# Fitting a minibinder to a surfactant protein A-like surface

The pulmonary surfactant-associated protein A-like protein of Bombina bombina poses a problem of mixed chemistry. Its site joins a helix, where leucines lie among charged side chains, to a largely nonpolar patch built around strands. A binder must cover the greasy surfaces while accommodating the charges beside them.

Target sequence: MKWLLRGYCSPFSRMMFLQCPLYILLAVFLGTGHAIPIFDWFSKLGSPGDTEKENSDDPKLNTQDPFGLEELFKKNCLPGIPANKGDAGLGALVPMVTEFQKQELLQLKDQLNSFEKALQLNGKIQKVGKKILATNGKEVDFATSKTTCEAIGGNIATPMNDEENNAILTFVKEHNRYAFLGVKEGLVPGKFSYLDGTPVTYTNWYKNEPNSKGQEQCVEMYTDGKWNDKGCNQNRLTICEF

Starting binder, 72 residues in three helices: DEEELKSLAKEIFRIIKVILFILYSNGQMNKKQPKKIKARLKEVENREKVGRRLLKKLRKIIEILAKAFNKS

Folding the sequences together gives this model.
Amino acid sequence: MKWLLRGYCSPFSRMMFLQCPLYILLAVFLGTGHAIPIFDWFSKLGSPGDTEKENSDDPKLNTQDPFGLEELFKKNCLPGIPANKGDAGLGALVPMVTEFQKQELLQLKDQLNSFEKALQLNGKIQKVGKKILATNGKEVDFATSKTTCEAIGGNIATPMNDEENNAILTFVKEHNRYAFLGVKEGLVPGKFSYLDGTPVTYTNWYKNEPNSKGQEQCVEMYTDGKWNDKGCNQNRLTICEF
Amino acid sequence: DEEELKSLAKEIFRIIKVILFILYSNGQMNKKQPKKIKARLKEVENREKVGRRLLKKLRKIIEILAKAFNKS
């Protein structure tokens, strides 16, 4: 199909017509001798055969990944770079490269959106404030819950306000299982801290709790969202925050 | 703006971590895939700038996640 190779301005692109610096990046990556003005004056200076092949070990990358090049042509039909002053050209390129990178990130995020939506609809994740809460539905001891969350760069769910507590409660009610929270009793009986050692600032204790006279007890959420102190060797629902 | 790019990348990293957590826990990934993805994700998180190499690694990670998601 010749329209992909002609730099054809596609009206079918999702109206993601970005400013035309992307054509300059394509010429730099291809090194095919396209007559692009910016490439002529800043890339040719002392660059013996920089075809961009040196930046890629993978042949697919060396061919400039079809989606990286062909998507740029489809999205950014460029009439050429109007600024021929040279001295200001580099300053104008920085905003254009940043916008290209932003659009690439947005495209990647869109590909993730369908997975995220499916997980939300299945009750696997909850969004609250700036947190994403997720559960694997497994009941394990506190140490295993903590390790499981941390292995992926998350933490055991730790409610800091009523909104977060209610979001965690959604999982607890759906599974009909108590869950561990990211709060533990320290060496002083009755004094609870976050796992980083700072004193708790938000609590939602069940009436007359904490009442266990233990050392280093864990905290669980009941199916009504209230908290109880409990032994860490119990098996409870794993809920992580991200 | 560079801060906007970093913020968007961090949001993507978070979503990847969540999806990886669920897919692995549900048995939708073999035991080698989560280790590969974690290693790639750690490389990406340690980078201070959004560039061609970061975008390429993210695309590879998303391909792996998509295949695992479709195995159910």

All structures and outcomes here are computed, not measured. Each round mutates the baseline, the best binder so far.

## Round 1: I15R

The prediction for I15R is that binding stays flat. The binder's isoleucine rests against target L112 and E116. Arginine keeps L112, forms a salt bridge with E116 and hydrogen-bonds to N113, but it also approaches the target's positive K109, and the pose shifts. These effects may cancel, and the mutation is dropped.

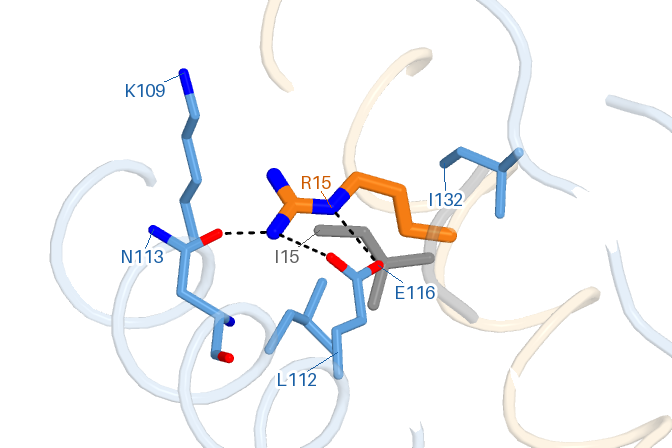
I15R, with the old side chain gray, the new one orange, and target K109, L112, N113 and E116 blue. Each close-up shows one of several predicted models, with close polar atoms joined by dashes; only those that persist from model to model count as bonds in the text.

## Round 2: F21Q and L55H

In silico, F21Q with L55H should lower affinity sharply. In the baseline, binder F21 sits among target A134, I152, C240 and F242, while binder L55 meets target E104 and L105. The variant cannot be placed reliably, so lost nonpolar packing is only a plausible cause. Neither mutation is kept.

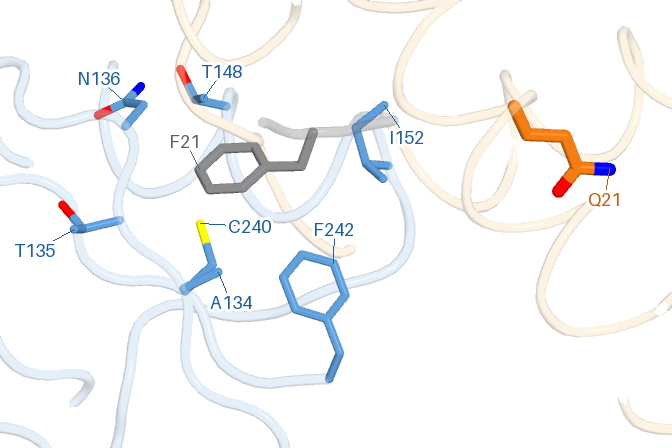
F21Q laid onto the earlier pose, beside target A134, I152, C240 and F242.

## Round 3: I15H and L58M

After I15H and L58M, the binder is predicted to hold on about as tightly as the baseline. Histidine hydrogen-bonds to target E116 but leaves L112, and methionine adds target L105 to the leucine's contact with L108. Binder K38 loses a hydrogen bond to the target backbone. The trade appears even, and the baseline stands.

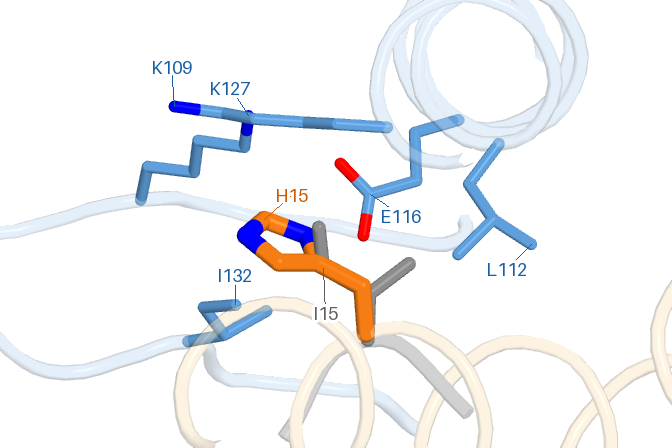
I15H near target L112, E116 and I132.

## Round 4: I15K

For I15K, predicted binding is up. Lysine lies along target K109 and L112, hydrogen-bonds to N113 and pairs with E116, despite the nearby positive K127. A hydrocarbon stem with a charged tip seems suited to this boundary, although arginine makes similar bonds without benefit, so the salt bridge cannot be the whole explanation. I15K enters the baseline.

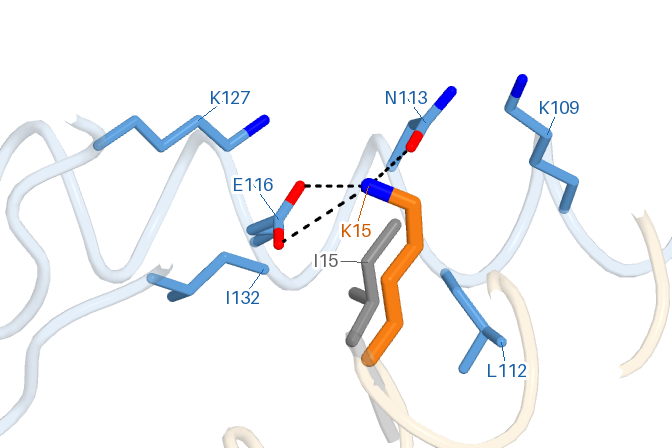
I15K among target K109, L112, N113, E116 and K127.

## Round 5: I12Y and R14W

I12Y with R14W is expected to reduce affinity greatly. Binder I12 fits against target L105, K109 and L112, while binder R14 hydrogen-bonds to the backbone of target K130. Bulky rings could crowd the first site and forfeit the bond at the second, but no dependable pose is available to check. Both are discarded.

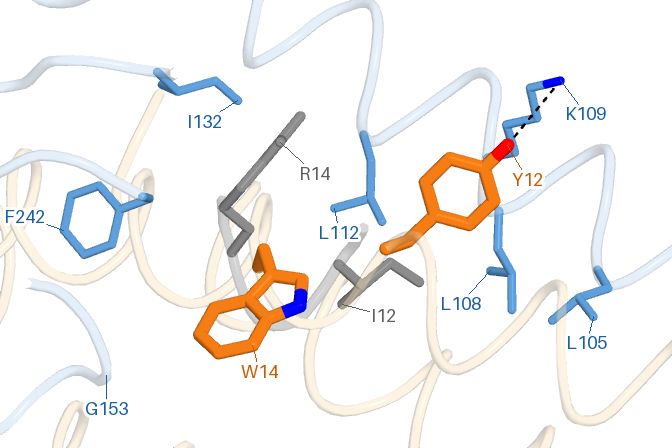
I12Y and R14W with target L105, K109, L112, I132 and F242.

## Round 6: R14N and V18P

With R14N and V18P, the modelled grip roughly matches the baseline's. Asparagine loses the bond to target K130 and only grazes I132, while proline retains target I132 and F242 but loses I125. A new backbone hydrogen bond between binder S25 and target K138 may compensate. The baseline is unchanged.

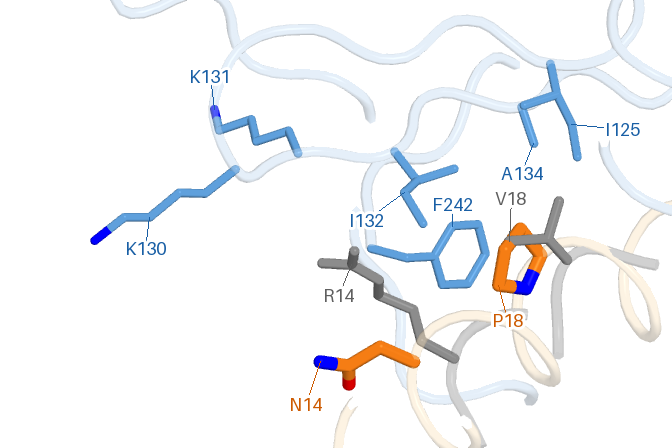
R14N and V18P near target I125, K130, I132 and F242.

## Round 7: K17M

The computed call for K17M is that binding goes down. Lysine lies against target F242, whereas methionine turns to I152. Binder R14 also loses target F242, and binder L20 loses target I152. Either this rearrangement or the missing charge could be responsible, and lysine stays.

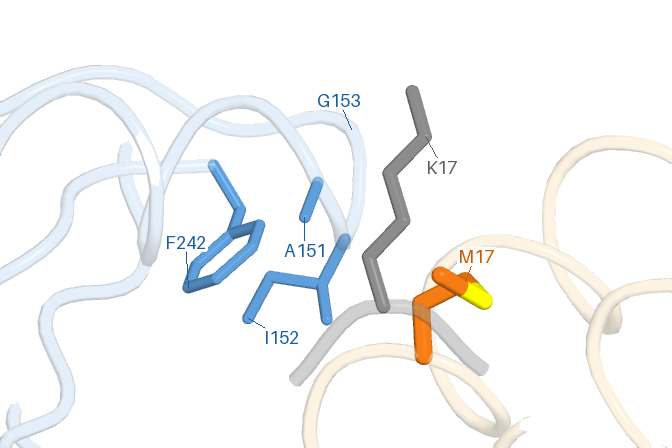
K17M beside target I152 and F242.

## Round 8: I16M and I22L

In silico, I16M with I22L should weaken binding severely. Yet binder residue 16 still meets target L112, and residue 22 still meets target L119, K124, I125 and A134. The contacts do not explain the loss, and the pair is rejected.

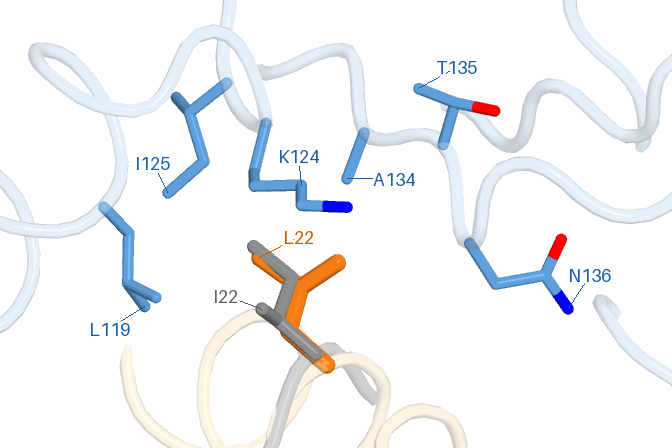
I22L among target L119, K124, I125 and A134.

## Round 9: K15E and R52F

After K15E and R52F, the binder is expected to hold about as firmly as the baseline. Glutamate switches the salt bridge from target E116 to K109, while sitting near the negative E116. Binder residue 52 moves from target F67 to V97 and F100. One mutation could mask the other, and neither is carried forward.

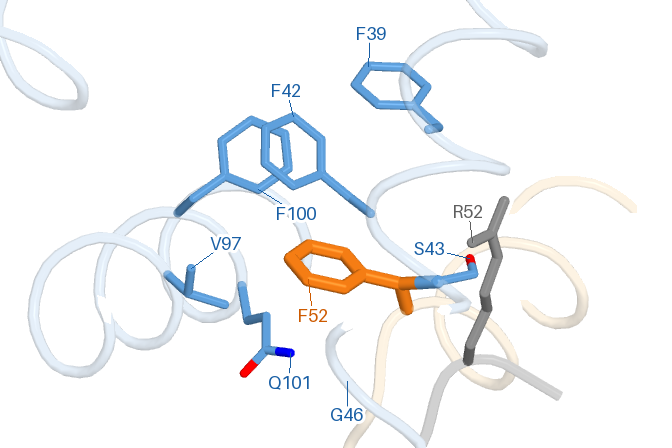
R52F near target V97, F100 and Q101.

## Round 10: K17R

For K17R, predicted binding is flat. Arginine keeps the positive charge and the contact with target F242, and adds I152. Since methionine loses both features and fares worse, one or both probably matter. The baseline retains lysine.

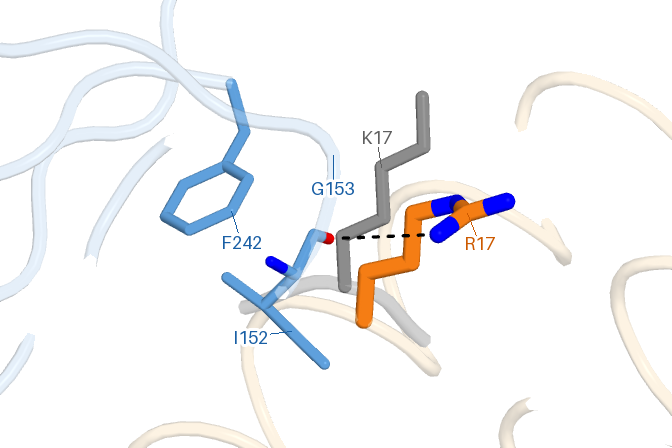
K17R beside target I152, G153 and F242.

## Round 11: V18A and I22V

By computation, V18A with I22V should raise affinity. Both side chains shrink: alanine keeps target I132 and F242 but releases I125, and valine keeps target L119, K124 and I125 but releases A134. Less bulk may let the binder's first helix settle against the strands, though the separate contributions are unknown. Both join the baseline.

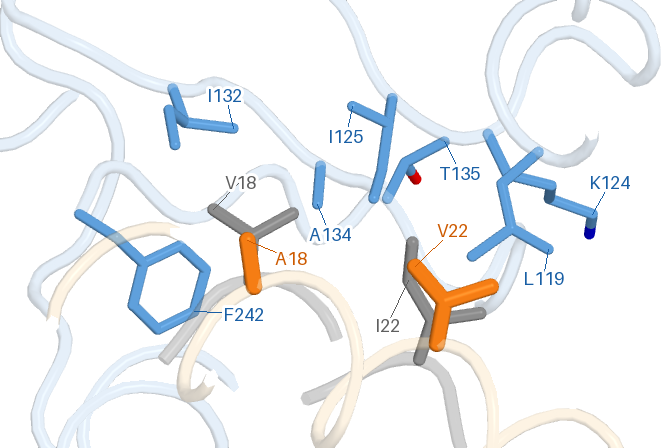
V18A and I22V against target L119, K124, I125, I132 and F242.

## Round 12: E11N and L65I

After E11N and L65I, the binder is predicted to hold far more loosely than the baseline. Asparagine gives up the salt bridge with target K109, isoleucine makes fuller contact with target F115, and the pose shifts. The lost charge pair is a reasonable suspect, but it is not tested alone. Both mutations are dropped.

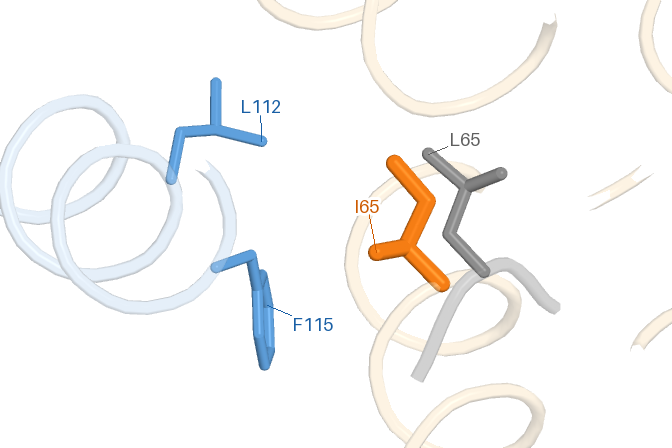
L65I next to target L112 and F115.

## Round 13: L55I and F69M

The prediction for L55I with F69M is that binding goes up. On the binder's third helix, isoleucine adds target Q101 to E104 and L105, while methionine keeps target F115 and L119 but leaves A118. Binder L23, N26 and I62 gain contacts with target L119, K124 and F115, respectively, suggesting a better overall fit. The pair is adopted.

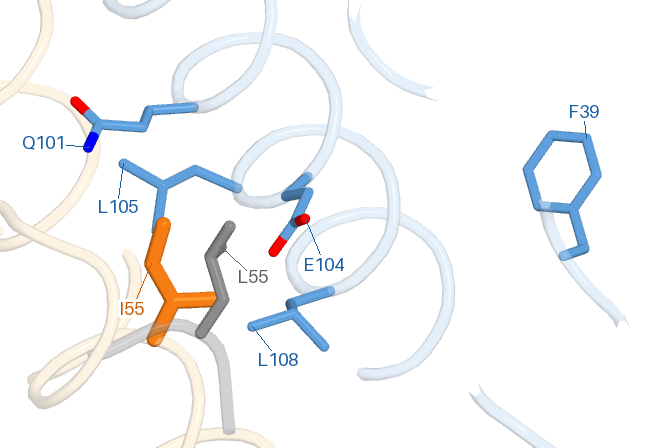
L55I beside target Q101, E104 and L105.

## Round 14: F21E and I62V

In silico, F21E with I62V should cut affinity steeply. Valine preserves the isoleucine's partners, but glutamate retains only target I152 from the ring's broad pocket, and binder R14 loses its bond to target K130. Putting a charge in place of the ring is the likelier cause. The baseline stands.

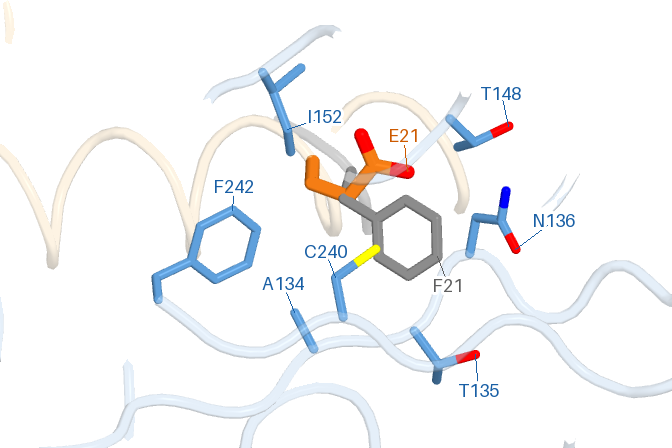
F21E with target A134, N136, I152, C240 and F242.

## Round 15: S25G

After S25G, the modelled hold is about as tight as the baseline's. Serine rests on target N136, whereas glycine only brushes N136 and K138, suggesting that this side chain contributes little. The mutation is not kept.

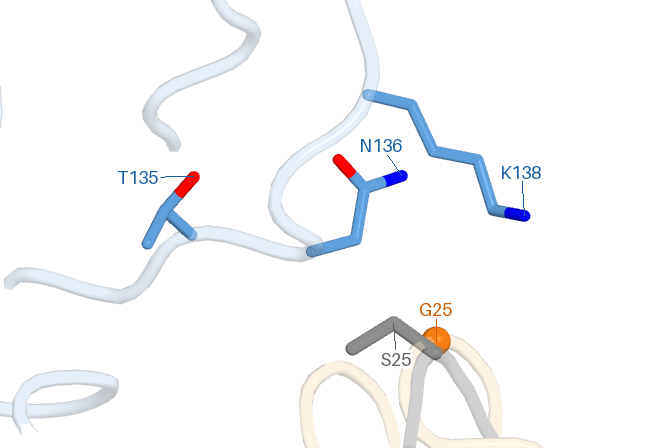
S25G near target T135, N136 and K138.

## What the target asks of a binder

The best design carries I15K, V18A, I22V, L55I and F69M, and is predicted to bind far better than the start, with a confidently modelled interface.

Final sequence: DEEELKSLAKEIFRKIKAILFVLYSNGQMNKKQPKKIKARLKEVENREKVGRRLIKKLRKIIEILAKAMNKS

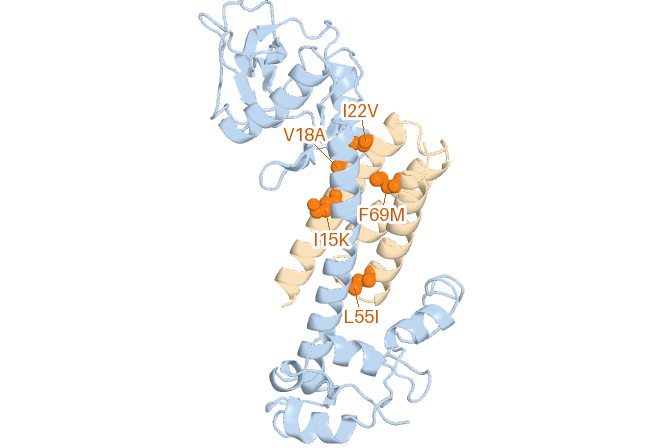
The final complex, with the target pale blue, the binder pale orange and the mutated side chains as orange spheres.

The predictions favor a nonpolar core of carefully sized side chains. Binder F21 fills the pocket by target I152 and F242, with small A18 and V22 alongside. Binder I12, I16, I55, I62 and M69 cover the target helix. Around this core, they favor lysine at binder position 15 and lysine or arginine at 17, and are consistent with keeping binder E11 opposite target K109. Binder position 25 tolerates losing its side chain.

The changes to avoid are methionine at binder position 17 and, more tentatively, polar replacements for F21, aromatic rings at 12 and 14 together, I16M with I22L, and E11N with L65I. Each large predicted loss comes from paired mutations, so the warning applies most firmly to the pair.